Scientist: The target is a thioesterase family protein from Bdellovibrionota, possibly just one domain of it: MLESKFYPRFKDTDALGHINNASYSTWFEEARRPIFKFFVPDLDPKKWSLIIARIEVDFLAQGHYQKETTVKTWVEKVGNSSFVLVQEAYQENVVVARGKSFLVHFDYSTNKSVKIPDEIRKNLEALIVKGN

The starting binder is a nanobody: QVQLQESGGGLVQAGGSLRLSCAASERIFRTYNIGWFRQAPGREREFLAQISWDGYTFYYAESVKDRTTISRDNAKNTVYLEMNNLNADDTGIYFCAAAKDIGGVLPSQYDYWGQGTQVTVSS

This is the structural model for those sequences.
């Protein structure tokens, strides 16, 4: 399980003081960076080897400006060249948003998907939540 | 100079808790992610948890996530591992380790290691 902490800024809110829905998508994106580093440790665009094939986001409750947000990130499954991430955003133990992302290990020079290396597969498999 | 030093090991009763400390040099504490591993007799080192250098990202092994907390104290340059509801399978040598980037679950992904501290769980 990965956990990432975010502190909402005023720019993250709507006119009523609630967290803007777009802010959750931004925080989910930032929370995926530790997983991207399994593939590209320095996050160098010249070495990039991932594509996002699909993103789904559900907005489940209103979030508030003054509350810390915790994003939990885990792996649903790992395929030969692809994997599925699940993310939930919490404020004070209330889930306020849920996301799912479908990623592919990809070689841009050949324009083909590539097998996930065994070392990276072990890191991803360690994030699979059993009995979810 | 010692880069990482564990303390807080010893004998713990089953069902009890442990709180281990990893004192880090200022350079390591400020710039490296710090994690914990354990090694049971005759087994390979097992990843437990990691906290990022900035304190905002936490990585927990799924097998222990429900009873484990990693934290840091910036005033003391120290990272803590707390684990509850201990059993005999928790017996082993506990190591803290540091990685410049996220280290993952493999020991080879960590640049610096402490000496280790023994934890023994008795019934």
């Amino acid at each position: 399980m990965l956990e990432s902490k975010f502190y909402p800024r005023f720019k993250d809110t709507d006119a009523l003081g609630h967290i803007n829905n777009a802010s959750y998508s931004t925080w989910f994106e930032e929370a995926r960076r530790p997983i991207f580093k399994f593939f590209v440790p320095d996050l160098d665009p010249k070495k990039w080897s991932l594509i996002i094939a699909r993103i789904e986001v559900d907005f489940l409750a209103q979030g508030h400006y003054q509350k810390e947000t915790t994003v939990k990130t885990w792996v649903e499954k790992v395929g030969n060249s692809s994997f599925v991430l699940v993310q939930e955003a919490y404020q004070e133990n209330v889930v306020v948003a849920r996301g799912k992302s479908f990623l592919v290990h990809f070689d841009y020079s050949t324009n083909k998907s590539v097998k996930i290396p065994d070392e990276i597969r072990k890191n991803l498999e360690a994030l699979i939540v059993k009995g979810n | 100079q010692v880069q990482l030093q564990e303390s807080g090991g010893g004998l713990v009763q089953a069902g009890g808790s442990l709180r281990l400390s990893c004192a880090a040099s200022e350079r390591i504490f400020r710039t490296y992610n710090i994690g914990w591993f354990r090694q049971a007799p005759g087994r390979e080192r097992e990843f437990l948890a990691q906290i990022s250098w900035d304190g905002y990202t936490f990585y927990y092994a799924e097998s222990v996530k429900d009873r484990t907390t990693i934290s840091r104290d910036n005033a003391k340059n120290t990272v803590y591992l707390e684990m509850n509801n201990l059993n005999a399978d928790d017996t082993g040598i506990y190591f803290c380790a540091a990685a410049k980037d996220i280290g993952g679950v493999l020991p080879s992904q960590y640049d610096y290691w402490g000496q280790g501290t023994q934890v023994t769980v008795s019934s």

Numbering runs sequentially along each chain, not by an antibody scheme. How does the nanobody sit?

Colleague: Nothing here is measured; all structures and binding effects are computed. The binder's Tyr56, Phe58 and Tyr60, in and just after CDR2, make backbone hydrogen bonds with the target's Lys5, Glu3 and Met1, running alongside that strand. CDR3 meets the target's helices: Ile102 rests on Pro34, Lys37 and Phe38, Val105 on Ala126, and Leu106 on Glu119.

Scientist: The first design combines F58L and G104A. Phe58 packs against the target's Glu3 and Lys5, while Gly104 in CDR3 grazes its Phe38 and Asn123. Is predicted binding tighter, looser or the same?

Colleague: Looser, with no reliable pose. Either substitution could be responsible, and the start remains the running best.

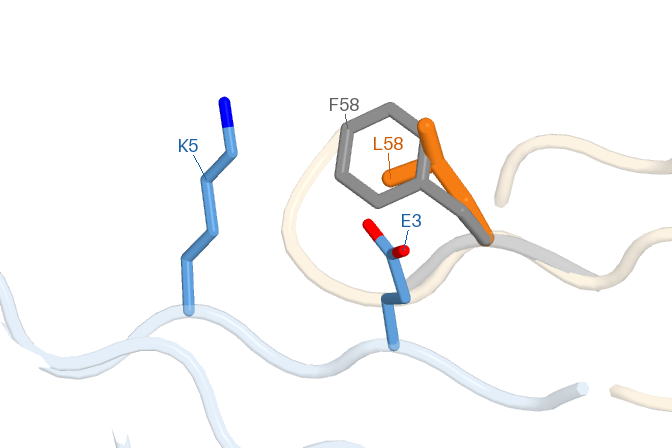
F58L beside the target's Glu3 and Lys5, with the old side chain gray, the new one orange and target residues blue. These views use one predicted model apiece and draw its polar contacts as dashes; a bond that most other predictions lack is treated as absent in the text.

Scientist: Next come D101N and Q109E in CDR3. Asp101 brushes the target's Pro41, and Gln109 its Glu119 and Asn123. Gain, loss or neutral?

Colleague: A large predicted loss, without a dependable pose. Glu109 might repel the target's Glu119, but the substitutions can't be separated.

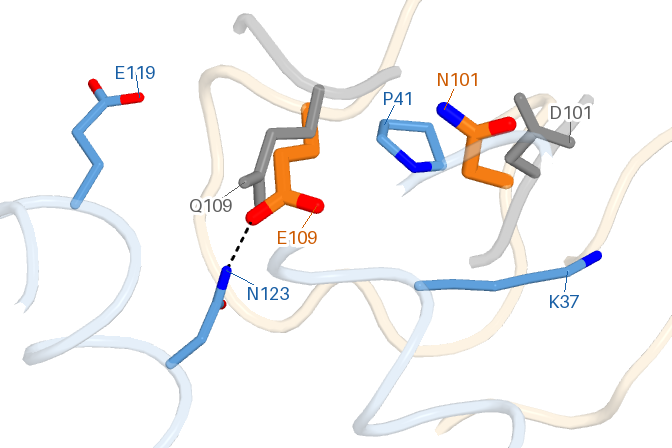
D101N and Q109E with the target's Lys37, Pro41, Glu119 and Asn123.

Scientist: Assume V105L and S108V. Val105 packs on the target's Ala126 and hydrogen-bonds through its backbone to Asn123; Ser108 skims Glu119. Is binding predicted to drop?

Colleague: Yes, steeply, and the placement becomes uncertain. Both add bulk beside a target helix, perhaps crowding it.

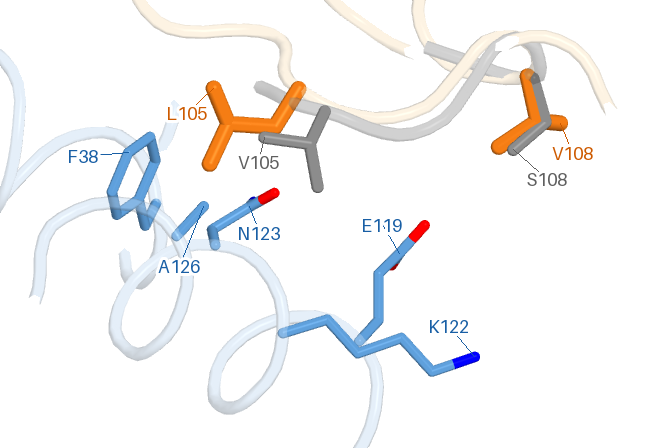
V105L and S108V with the target's Glu119, Asn123 and Ala126.

Scientist: Take I102M with Q109R. Ile102 sits on the target's Pro34, Lys37 and Phe38, and Gln109 lightly touches its Glu119 and Asn123. Can this out-bind the running best?

Colleague: Yes, it is predicted to, and both substitutions carry forward. Met102 keeps the same partners, while Arg109 grazes the target's Pro41 and Glu119. The binder's Tyr59 loses the target's Phe38, and its Lys65 loses Met1. Flexible methionine may fit better, or arginine may suit the nearby acid; neither can be credited alone.

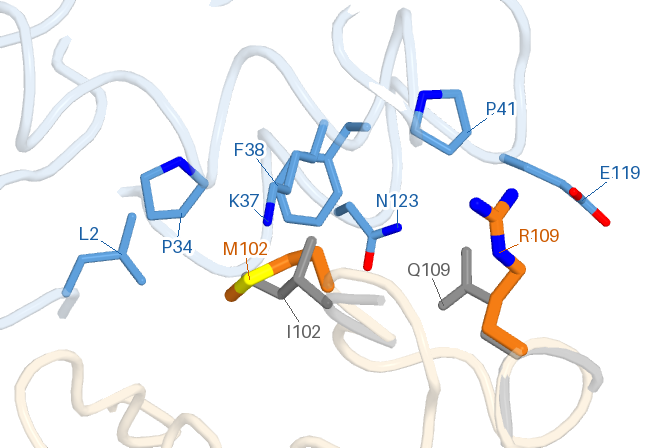
I102M and Q109R with the target's Pro34, Lys37, Phe38, Pro41 and Glu119.

Scientist: Thr57 in CDR2 makes glancing contact with the target's Glu3, Ser4 and Pro34. Is binding worse or better with T57R?

Colleague: Far worse in the prediction, with no settled pose. A long, charged side chain may lack room between the target's strand and helix.

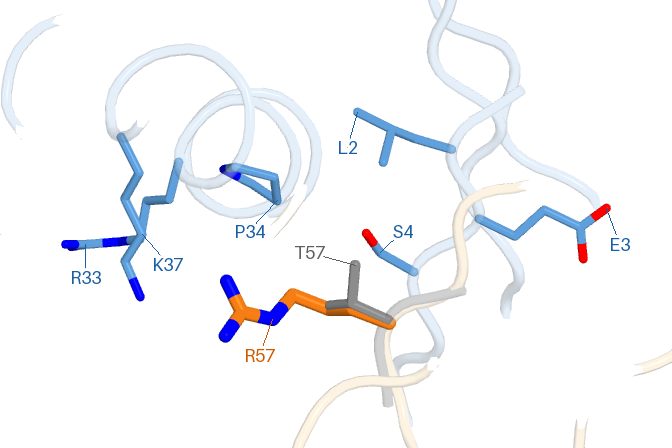
T57R with the target's Glu3, Ser4, Arg33 and Pro34.

Scientist: Now V105L alone, where valine lies against the target's Asn123 and Ala126. What's the verdict?

Colleague: Much looser, as modelled, and no pose is trustworthy. Leucine's extra reach could push the loop off the helix and strain its backbone bond to the target's Asn123.

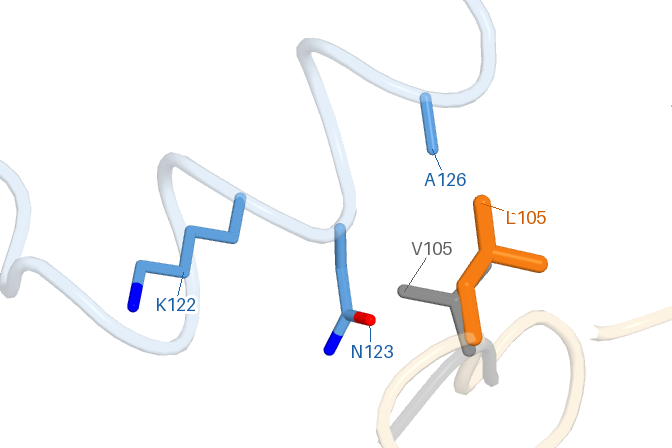
V105L with the target's Lys122, Asn123 and Ala126.

Scientist: How would you label D101M with M102K? Asp101 now rests on the target's Pro41, and Met102 on its Pro34, Lys37 and Phe38.

Colleague: A heavy predicted loss, with no clear placement. Lysine would bring positive charge to a largely nonpolar patch beside the target's Lys37, though removing the aspartate may matter too.

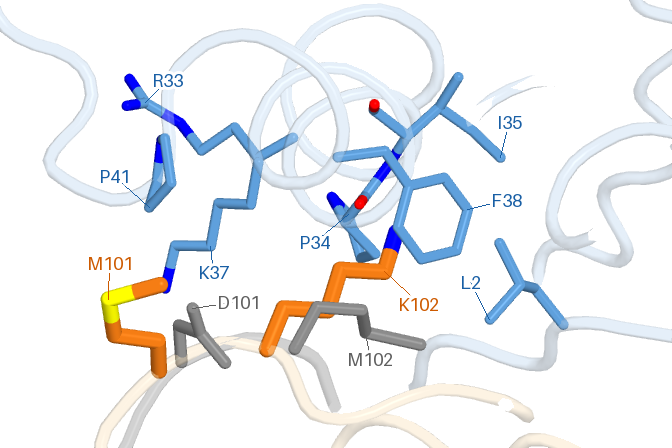
D101M and M102K with the target's Pro34, Lys37, Phe38 and Pro41.

Scientist: Suppose G104A comes alone, at the glycine bordering the target's Phe38 and Asn123. Does predicted binding fall?

Colleague: Yes, sharply, leaving no reliable pose. Perhaps a methyl group costs room or flexibility while offering the target's asparagine no hydrogen bond.

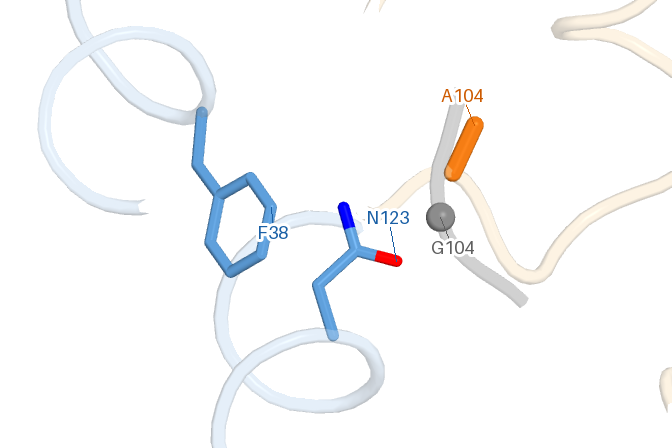
G104A with the target's Phe38 and Asn123.

Scientist: Can D101L with M102V beat the running best? Again Asp101 meets the target's Pro41, and Met102 the patch around its Pro34.

Colleague: No, it is predicted to fall far short, with its position unresolved. Valine may be too short, or the loop may need Asp101. Every design replacing that aspartate fares badly, but always alongside another substitution.

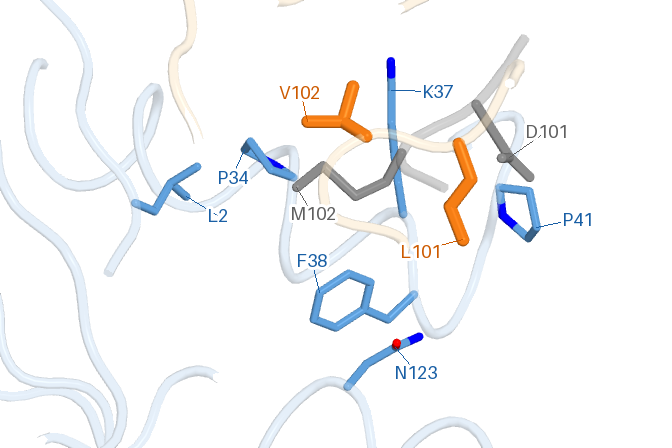
D101L and M102V with the target's Pro34, Lys37, Phe38 and Pro41.

Scientist: Leu106 leans on the target's Glu119. Does L106D make binding worse or better?

Colleague: Worse, by prediction. Asp106 only skims the target's Glu119, Lys122 and Asn123, and the binder's Val105 stops packing against Asn123. The likely cost is trading nonpolar contact for an acid beside another acid.

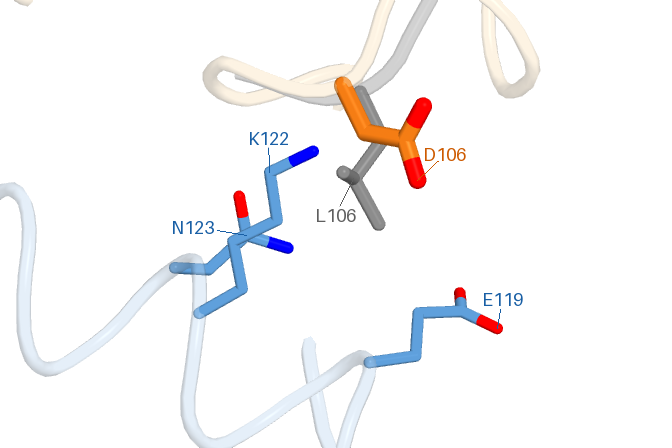
L106D with the target's Glu119, Lys122 and Asn123.

Scientist: Consider F58W, where phenylalanine lies across the target's Glu3 and Lys5. Tighter, looser or the same?

Colleague: Much looser in the model, with no convincing pose. The larger ring may not fit while the backbones stay paired.

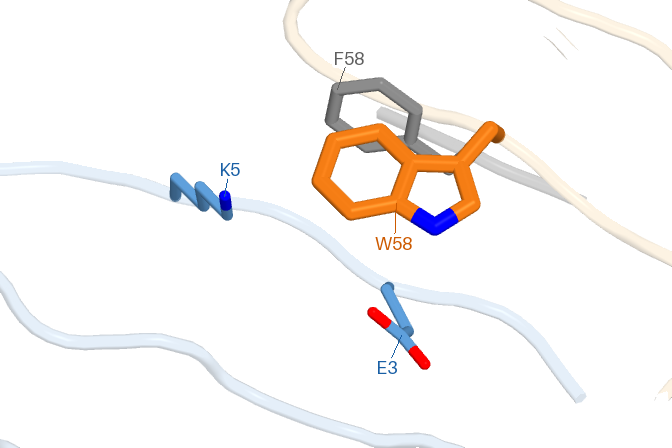
F58W with the target's Glu3 and Lys5.

Scientist: Y59N comes with L106D. Tyr59 in CDR2 packs against the target's Leu2 and Leu127, and Leu106 against its Glu119. Gain, loss or neutral?

Colleague: A large predicted loss, and the pose is uncertain. L106D alone costs less, suggesting that small, polar asparagine is a poor partner for the target's leucines.

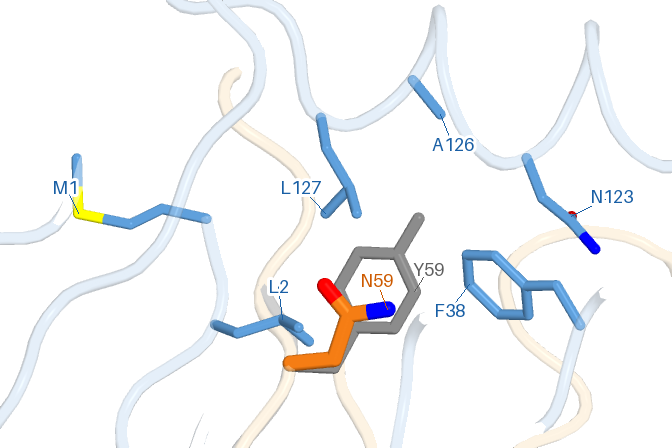
Y59N with the target's Met1, Leu2 and Leu127.

Scientist: Assume G104S, again at the glycine just touching the target's Phe38 and Asn123. Is binding expected to drop?

Colleague: No, it's predicted to rise, making this the running best. Ser104 hydrogen-bonds to the target's Asn123, which probably repays the added bulk as alanine cannot. The binder's Tyr59 gains the target's Met1, although Asp101, Met102 and Val105 give up packing on the target's Pro41, Phe38 and Asn123, respectively.

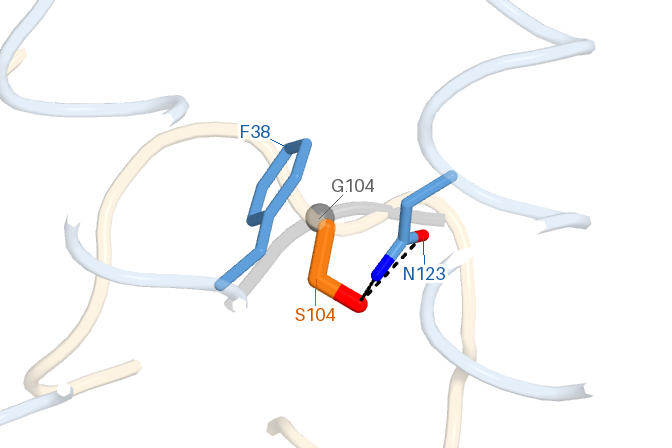
G104S with the target's Phe38 and Asn123.

Scientist: Can F58L by itself out-bind that design? The ring still covers the target's Glu3 and Lys5.

Colleague: No, predicted binding falls far short. Leu58 keeps the backbone bond to the target's Glu3 but packs on neither residue. The binder's Val105 regains packing on the target's Asn123, while Tyr59 and the framework's Glu62 lose their hold on the target's Met1. A flat ring may steady this whole stretch.

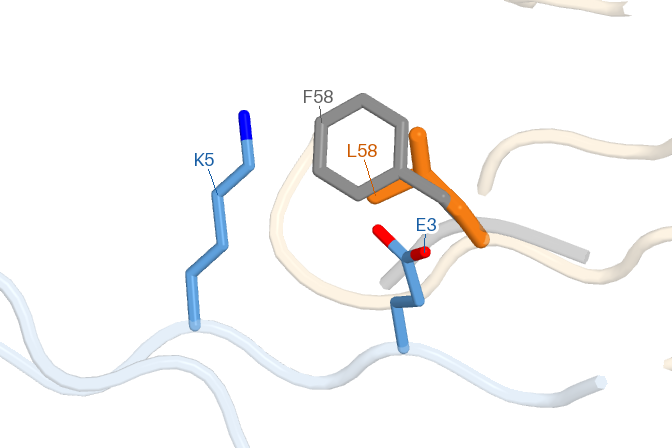
F58L with the target's Glu3 and Lys5.

Scientist: Tyr56 makes a backbone bond with the target's Lys5 and rests on its Tyr7. Is binding worse or better with Y56R?

Colleague: Better, as predicted, so it joins the running best. Arg56 keeps the backbone bond and drops the packing on the target's Tyr7. These contacts don't explain the gain.

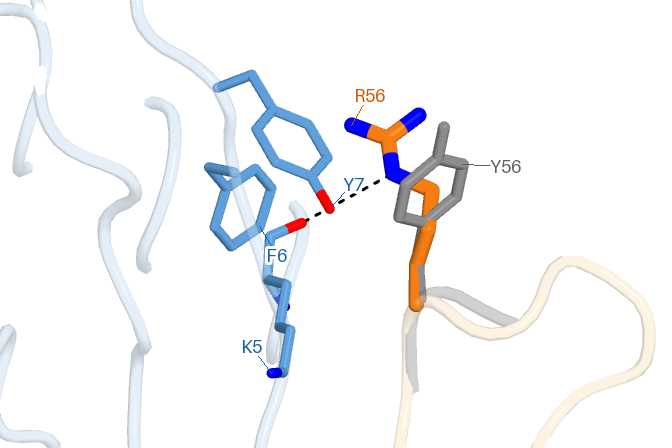
Y56R with the target's Lys5, Phe6 and Tyr7.

Scientist: Your verdict on T57L? Thr57 now brushes the target's Leu2, Glu3 and Ser4.

Colleague: Looser, the model predicts. Leu57 packs against the target's Ser4 and Pro34, but the binder's Met102 loses Pro34. As with arginine, size may be the trouble: a new contact seems to displace an existing one.

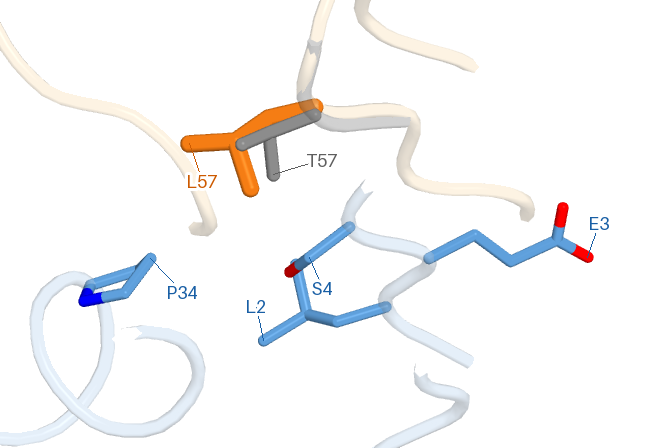
T57L with the target's Leu2, Glu3, Ser4 and Pro34.

Scientist: And the label for F58M? Phe58 has its backbone bond to the target's Glu3 and its ring on Lys5.

Colleague: A large predicted loss. Met58 keeps the bond and packs on both target residues, so contacts alone don't account for it. With leucine and tryptophan also disfavored, phenylalanine's particular size and rigidity may matter.

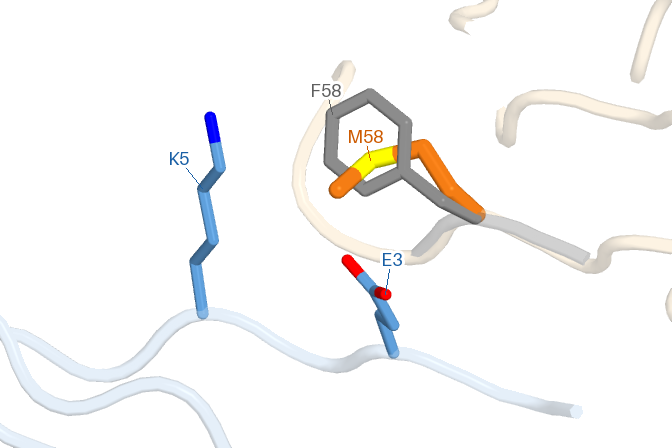
F58M with the target's Glu3 and Lys5.

Scientist: Suppose Y59H and S104Q. Tyr59 contacts the target's Met1, Leu2 and Leu127, and Ser104 hydrogen-bonds to its Asn123. Is binding predicted to drop?

Colleague: Yes, greatly, with no dependable pose. Histidine offers less nonpolar surface and glutamine may overshoot serine's partner, but their effects are entangled.

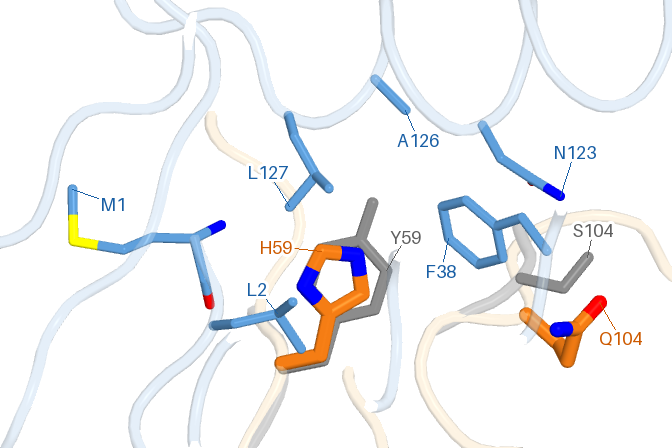
Y59H and S104Q with the target's Met1, Leu2, Asn123 and Leu127.

Scientist: Which design is best overall?

Colleague: The one carrying Y56R, I102M, G104S and Q109R, predicted to bind far better than the start, with a confidently modelled interface: QVQLQESGGGLVQAGGSLRLSCAASERIFRTYNIGWFRQAPGREREFLAQISWDGRTFYYAESVKDRTTISRDNAKNTVYLEMNNLNADDTGIYFCAAAKDMGSVLPSRYDYWGQGTQVTVSS

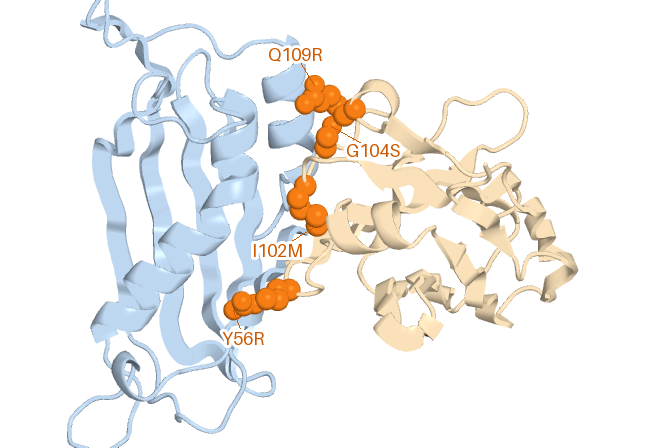
The final complex, with the target pale blue, the binder pale orange and side chains that differ from the start as orange spheres.

Scientist: So what does this target want from a binder?

Colleague: The predictions favor backbone pairing from binder positions 56, 58 and 60 to the target's Lys5, Glu3 and Met1, with Glu62 also bonding to Met1. Along that strand they favor arginine over tyrosine at 56, a small threonine at 57, phenylalanine at 58, and tyrosine at 59 against the target's leucines.

In CDR3 they favor Met102 on the target's Pro34, a gain seen only together with Arg109. They also favor a small hydrogen-bonding serine at 104 for the target's Asn123, compact valine at 105 by its Ala126, and leucine at 106 against its Glu119 and Lys122. They argue against extra bulk at 57 or 105, swapping Phe58, alanine at 104 and an acid at 106. Less certainly, since the evidence comes from paired substitutions, they discourage replacing Asp101 or Tyr59.